Engineer: The target is chloramphenicol O-acetyltransferase, a bacterial enzyme that confers chloramphenicol resistance. Its site combines a strand, loop and helical stretch near the N-terminus with a turn from later in the chain.

The target sequence is: MDQTVKFTPLDMQTWPRGQMFYYFSKMAPTGYSLTVDLDVTAMRTALKHAGIKFFPAYLWLVTRTLQMQKEFKIAELDGQVGCFDTLTPLYAAFHEDDKTFSFMWTEYTDDFMAFYQSYLDNQRRYGGSHGVLAQAGQTPPANAYTISCVPWVSFKHFSVHSYENKPYYLPSVEAGRFYEKDGRIMMPLSITCHHAATDGYHINRFLETLQSEAEAFAEDVPHFRLL

The starting minibinder, 90 residues long, is: NAELKLAVENAIFQADTAMMYLEILEGEAKEEEDRRLAREMRRILKELVRRLERADGMSEEEVRRLLREARAILDEGYAIIREQLRKRAQ

Folding the sequences together gives this model.
Amino acid sequence: MDQTVKFTPLDMQTWPRGQMFYYFSKMAPTGYSLTVDLDVTAMRTALKHAGIKFFPAYLWLVTRTLQMQKEFKIAELDGQVGCFDTLTPLYAAFHEDDKTFSFMWTEYTDDFMAFYQSYLDNQRRYGGSHGVLAQAGQTPPANAYTISCVPWVSFKHFSVHSYENKPYYLPSVEAGRFYEKDGRIMMPLSITCHHAATDGYHINRFLETLQSEAEAFAEDVPHFRLL
Amino acid sequence: NAELKLAVENAIFQADTAMMYLEILEGEAKEEEDRRLAREMRRILKELVRRLERADGMSEEEVRRLLREARAILDEGYAIIREQLRKRAQ
């Protein structure tokens, strides 16, 4: 049984994108990607000073920000289109010994430090496990979306394409290697979406919100241990 | 069962949407076989909608069976729409 993964069916007649969903999912399957730079100067500086790892903060911020819009939480289960109430980051855990990776996930919670501790616990418990899924014998939750990092490349564009085995409407997010621009630390960020669930408007809202959430998060970092 | 009732309404809406595209494709088809296929699929979908509209008088098992059949019919309709749209893009 899913543990707390809530899925609410949508009324496709009253949802304004209902016809367009079926057009882009069933009639003309279409995905798209956008790549931007995220200014992570304040966030990286604050995290480094606090001794907090950047990657789990990145996972948390992206997951938190995606959850703010229904369109990034849409799925189809047993022919029924609906919406998850939360998302779970399914991320790549890189293995230095053989240069492979495994997928891992950590349940999102609004309390960043609780999420961070869960991330560290999962890394300790499963981080050495190889194979497609690091948590062998477990299945990722249905609300899992993919989020990764390509830390070797400051890409100008990056996109991930799945060939059609099963429609997947949740987004995919990838970050690249930091680079310096005009005294700021920039992180390339790519989001890939299914056009049935989202349009450019939703992506733009996500990107603008993510930037402001990263800045607000940086202001909170010094207080995590003393609050 | 409110979830089954919503699933039936969503299937009707999906069928209506598919019929709208098939009507456009039928009217714009350059080949008679494509026109005939679109027309036939529209007729099948119209009958499916009539059956779905009578779901209130069915048991839950009957409704679930009808919804599985509806999915198969809609998948066939999507495949026809997808192929004919691809031809128009060329």

How do the two meet?

Analyst: All structures and binding effects here are computational predictions, with no experimental measurements involved. The binder's first helix lies along the target from P9 to M27, while its third helix faces mainly target K26, M27 and P29. Each candidate is compared with the parent sequence, meaning the best design up to that point.

Engineer: What does N10H, in the binder's first helix, do?

Analyst: It is predicted to impair binding. Binder N10 hydrogen-bonds to the backbone of target L10 and M12 and rests against M12. With histidine, the binder cannot be placed reliably. The bulkier ring may be unable to reproduce the amide's bonding geometry, and asparagine stays.

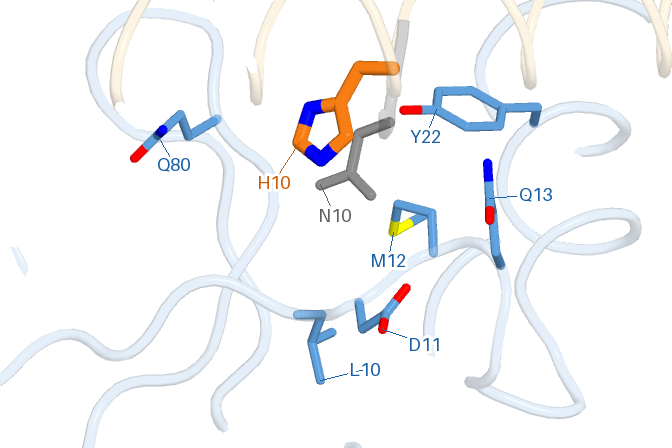
N10H is shown with the old side chain in gray, the new one in orange, and target L10, D11, M12, Q13, Y22 and Q80 in blue. In every panel, a dashed line is a polar contact in that particular model; the description keeps to bonds found in a majority of the models.

Engineer: And A18Q, further along that helix?

Analyst: Computed binding goes down. Binder A18 only grazes target M27, and the glutamine candidate has no well-defined binding position. There may be too little room for a longer polar side chain, though the contacts don't establish that. Alanine is kept.

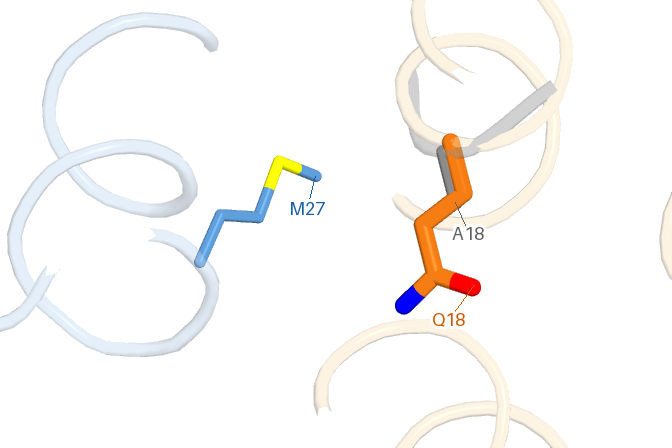
A18Q is overlaid on the parent's pose beside target M27.

Engineer: How does F13Q fare?

Analyst: It gives a predicted loss. The ring of binder F13 nestles among target M12, Q13, G18, Q19 and Y22, spanning loop and helix. With glutamine the docking becomes uncertain, probably because a flexible amide cannot replace that broad nonpolar surface. The parent sequence is unchanged.

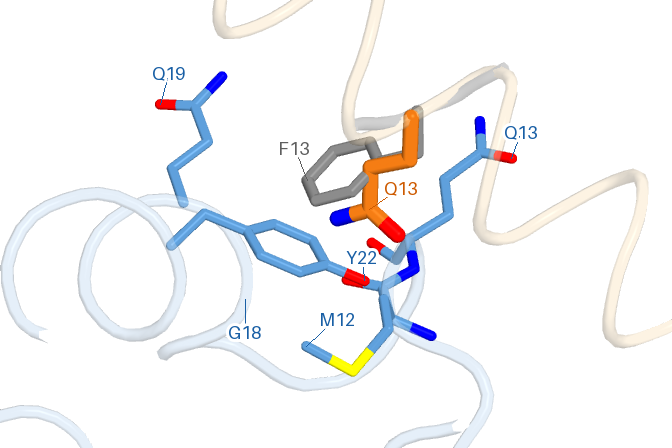
F13Q is overlaid on the parent's pose among target M12, Q13, G18, Q19 and Y22.

Engineer: What about L85R, in the binder's third helix?

Analyst: The modelled interface deteriorates. Binder L85 lies against target M27, as do binder Y21, Y78 and I81. The arginine candidate yields no trustworthy arrangement, which suggests that a charge is unwelcome in this largely hydrophobic cluster. Leucine remains.

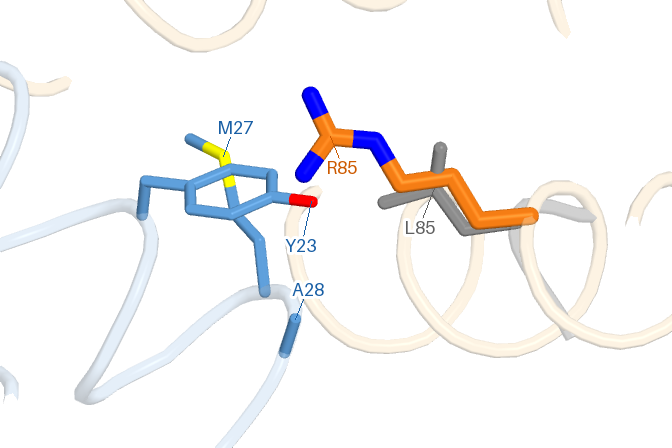
L85R is superimposed on the parent's pose with target Y23, M27 and A28.

Engineer: Back in the first helix, what happens with E9K?

Analyst: There is a large predicted gain. Binder E9 has no consistent contact with the target, whereas lysine lies against target D11 and Q13 and forms a salt bridge with D11. Reversing the charge plausibly turns repulsion from that aspartate into attraction. E9K joins the parent sequence.

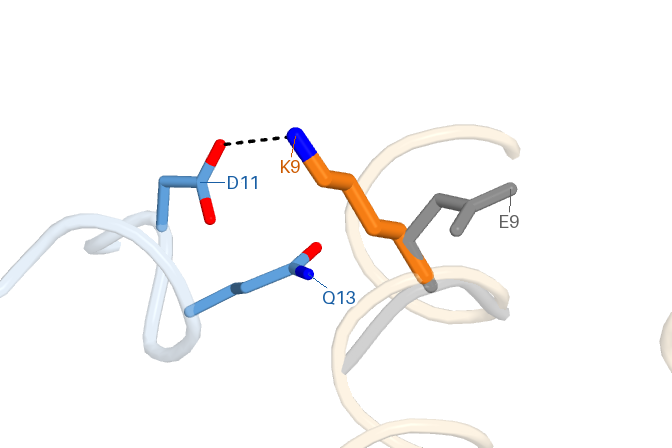
E9K is shown with target D11 and Q13.

Engineer: On that background, what does Q14E do?

Analyst: Computed binding goes up sharply, and the substitution is carried forward. Glutamine and glutamate both sit against target Y22, so the contacts don't explain the difference. Longer-range attraction to nearby target K26 is a possibility, but no salt bridge appears.

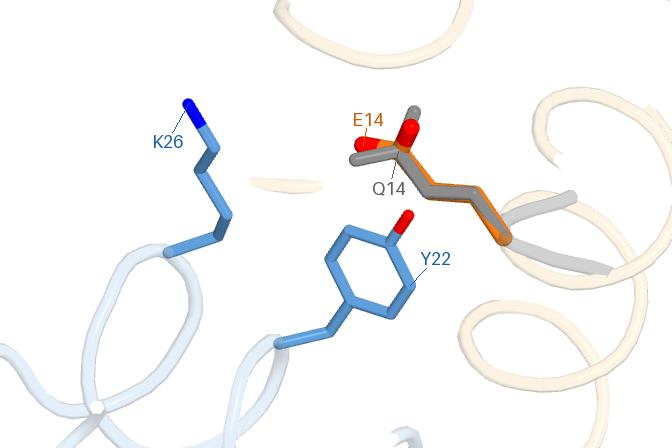
Q14E appears beside target Y22 and K26.

Engineer: How does F13Q behave with E9K/Q14E in place?

Analyst: It is predicted to destabilize the complex severely. The glutamine still touches target M12 and Q13 but loses G18, Q19 and Y22. Binder T17 picks up contact with target Y22, apparently too little to replace the ring's hold on the target helix. Phenylalanine stays.

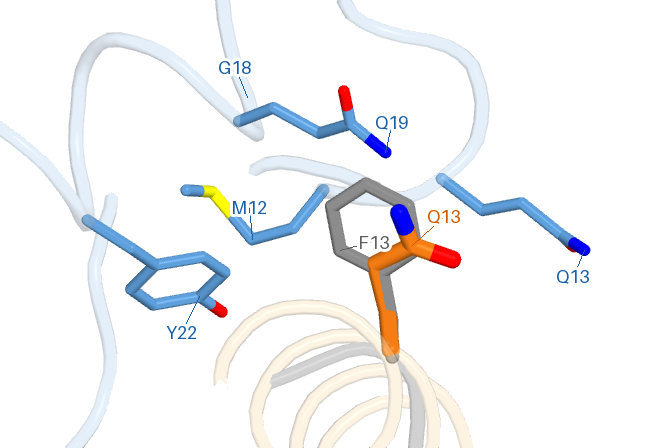
F13Q is drawn among target M12, Q13, G18, Q19 and Y22.

Engineer: What comes of A7H, nearer the binder's N-terminus?

Analyst: Predicted binding is essentially unchanged. Alanine scarcely reaches target Q80, while histidine settles against it without a hydrogen bond. Extra contact alone seems to be worth little here, and the substitution is not adopted.

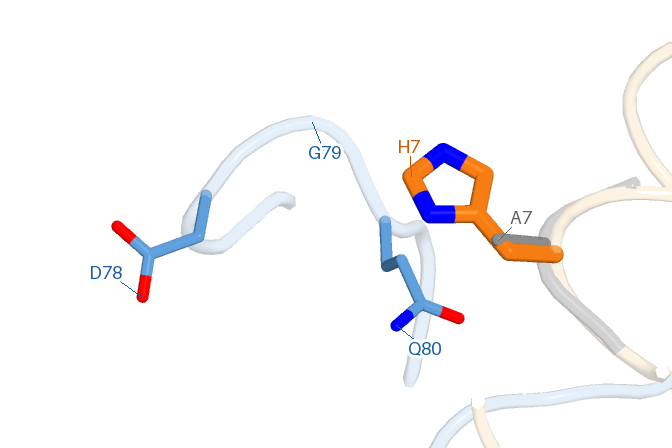
A7H is shown near target D78, G79 and Q80.

Engineer: And L85F in the third helix?

Analyst: Computed binding stays about level. Phenylalanine preserves leucine's contact with target M27 and also reaches Y23. Taken with L85R, this suggests that the position prefers a hydrophobic side chain but gains little from a larger one. The parent sequence keeps leucine.

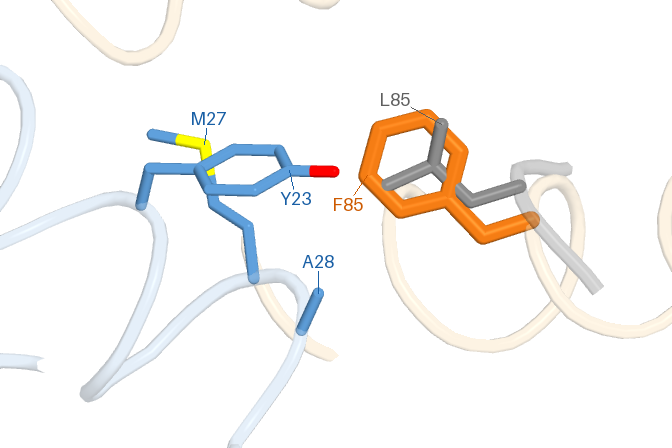
L85F appears with target Y23, M27 and A28.

Engineer: What does T17E do, midway along the first helix?

Analyst: It brings a predicted loss. Binder T17 rests against target Q19, and glutamate keeps that contact while adding a hydrogen bond to it. The bond may not repay the cost of drawing a charged group partly out of water, so threonine is retained.

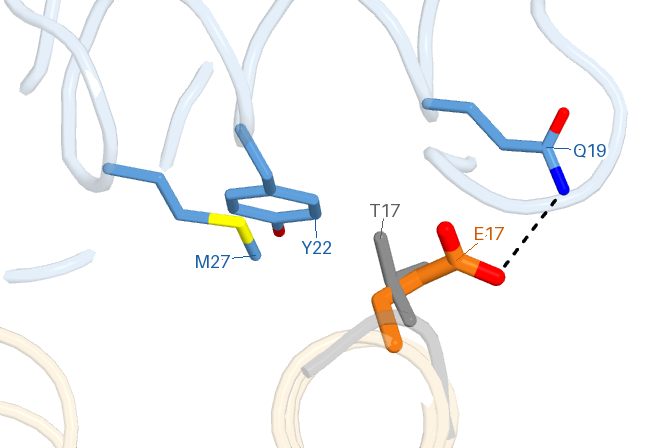
T17E is drawn with target Q19, Y22 and M27.

Engineer: How about A7R?

Analyst: The modelled interface improves. Where alanine only brushes target Q80, arginine lies against it and hydrogen-bonds to it and to the backbone of target D78. Its reach and hydrogen-bond donors probably supply what histidine could not. The parent sequence now carries A7R/E9K/Q14E.

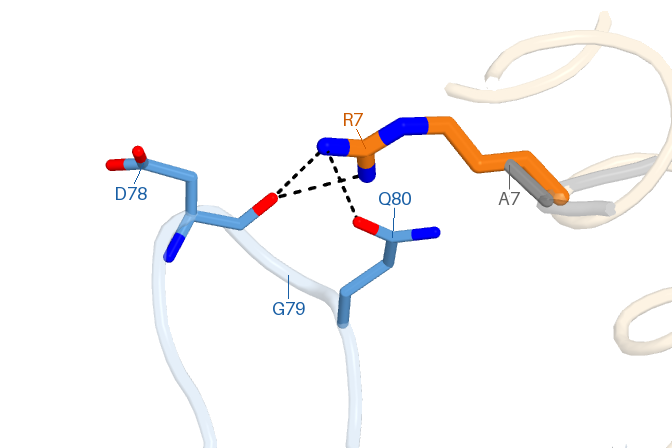
A7R is shown beside target D78, G79 and Q80.

Engineer: What is the effect of T17R?

Analyst: It is predicted to impair binding. Arginine touches target Q19 as threonine does, so the contacts offer no clear cause. Since long side chains of either charge do worse, a compact, neutral residue may fit best. Threonine stays.

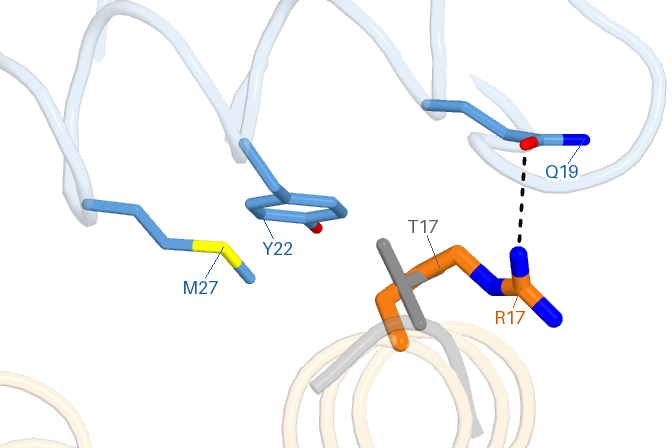
T17R appears alongside target Q19, Y22 and M27.

Engineer: And the candidate with R7L?

Analyst: Computed binding goes down. Leucine maintains contact with target Q80, but its side chain cannot make arginine's hydrogen bonds to Q80 and the D78 backbone. This supports the inference that polar bonding matters more than bulk at this turn. Arginine is kept.

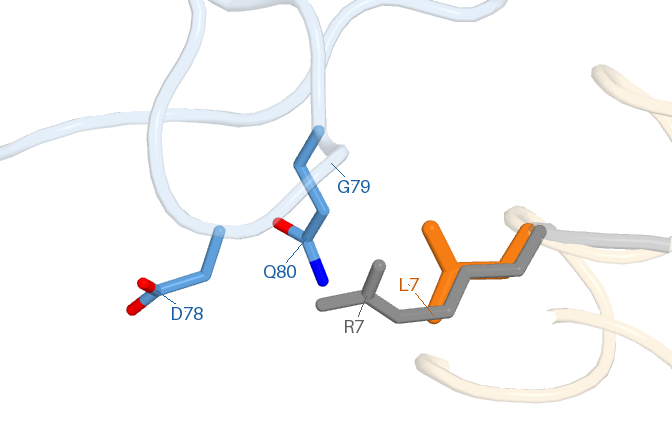
R7L is drawn near target D78, G79 and Q80.

Engineer: What follows from E14I?

Analyst: A large predicted loss follows. Binder E14 lies against target Y22, while the isoleucine candidate has no dependable placement. Isoleucine removes the charge and branches close to the backbone, and either could matter. Glutamate's advantage over similarly shaped glutamine points toward charge, and glutamate remains.

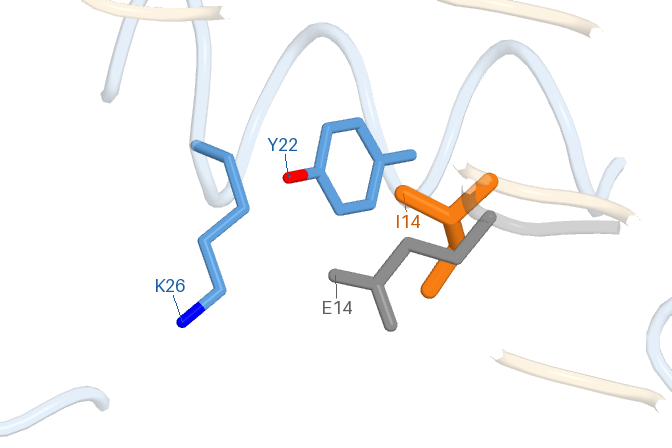
E14I is shown with target Y22 and K26.

Engineer: How does F13G compare with the parent sequence?

Analyst: The modelled interface deteriorates greatly. In place of the ring's packing across target M12, Q13, G18, Q19 and Y22, glycine makes only glancing contact with Q13 and Y22. Binder K9 gains a backbone hydrogen bond to target Q13, and binder T17 meets target Y22, but these apparently cannot compensate. Glycine may also weaken the helix. The substitution is dropped.

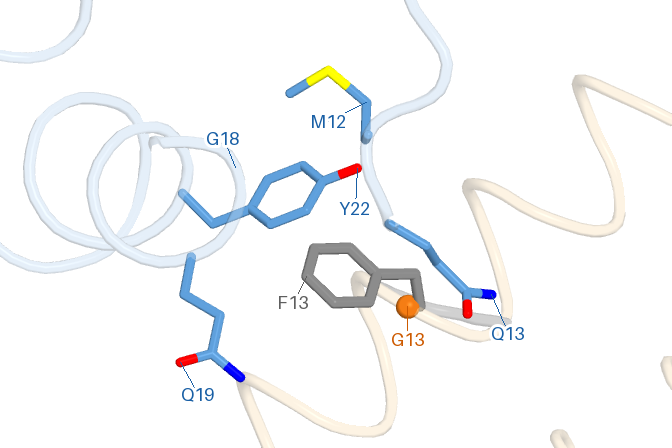
F13G appears among target M12, Q13, G18, Q19 and Y22.

Engineer: What does N10Y do?

Analyst: It is predicted to destabilize the complex strongly. Tyrosine keeps asparagine's hydrogen bond to the target L10 backbone and its packing against M12, but trades the M12 backbone bond for one to target V81 and touches Q80.

Other contacts shift too. Binder L6 leaves target D11 and meets Q80, binder M20 reaches target Q19, and binder L85 reaches target Y23. Binder R7 loses its bond to the target D78 backbone and its packing against Q80. The large ring seems to displace the binder from a better fit, so asparagine stays.

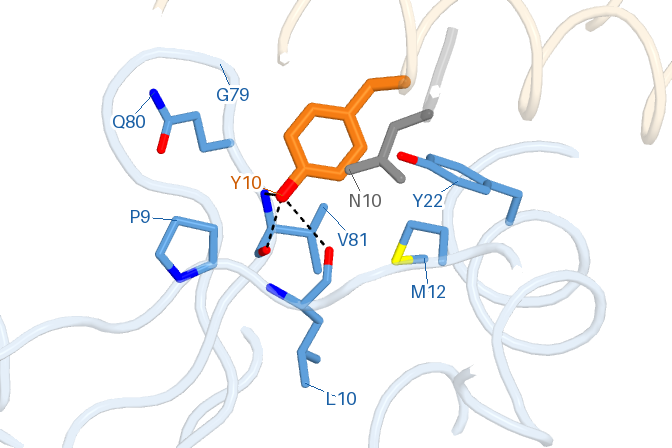
N10Y is drawn with target P9, L10, M12, Y22, G79, Q80 and V81.

Engineer: Which candidate ranks highest overall?

Analyst: The one carrying A7R/E9K/Q14E, with a large predicted gain over the start and a confidently modelled interface.

Its sequence is: NAELKLRVKNAIFEADTAMMYLEILEGEAKEEEDRRLAREMRRILKELVRRLERADGMSEEEVRRLLREARAILDEGYAIIREQLRKRAQ

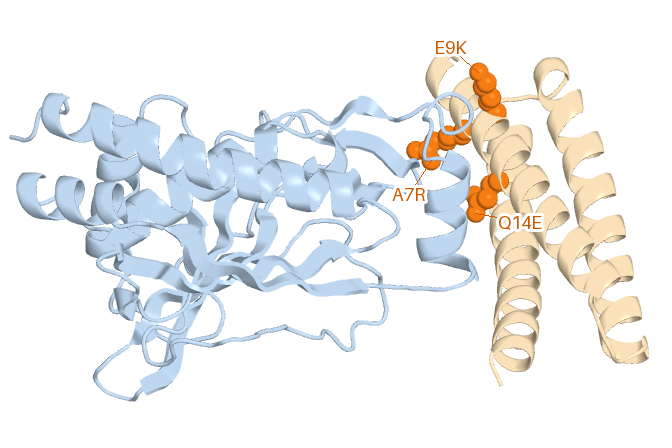
The whole final complex is shown with the target in pale blue, the binder in pale orange, and the side chains changed by A7R/E9K/Q14E as orange spheres.

Engineer: So what does this target want from a binder?

Analyst: On the binder's first helix, the predictions favor an aromatic ring at 13, bridging target M12 and the helix around Y22, and a small amide at 10, bonded to the target L10 and M12 backbone. Around these they favor arginine at 7 for target D78 and Q80, lysine at 9 for target D11, and glutamate at 14 beside target Y22. On the third helix, leucine or phenylalanine at 85 suits target M27, which binder Y21, Y78 and I81 also cover, while binder R82 bonds to the target K26 backbone. Those neighbors are never varied, so their importance is inferred from contacts alone.

The predictions argue against removing the ring at binder position 13, or placing rings at 10, glutamate at 9, isoleucine at 14, long charged side chains at 17, glutamine at 18 or arginine at 85. An added contact or hydrogen bond does not by itself raise computed binding. It seems to help when the side chain suits the local charge and space and leaves the neighboring interactions intact.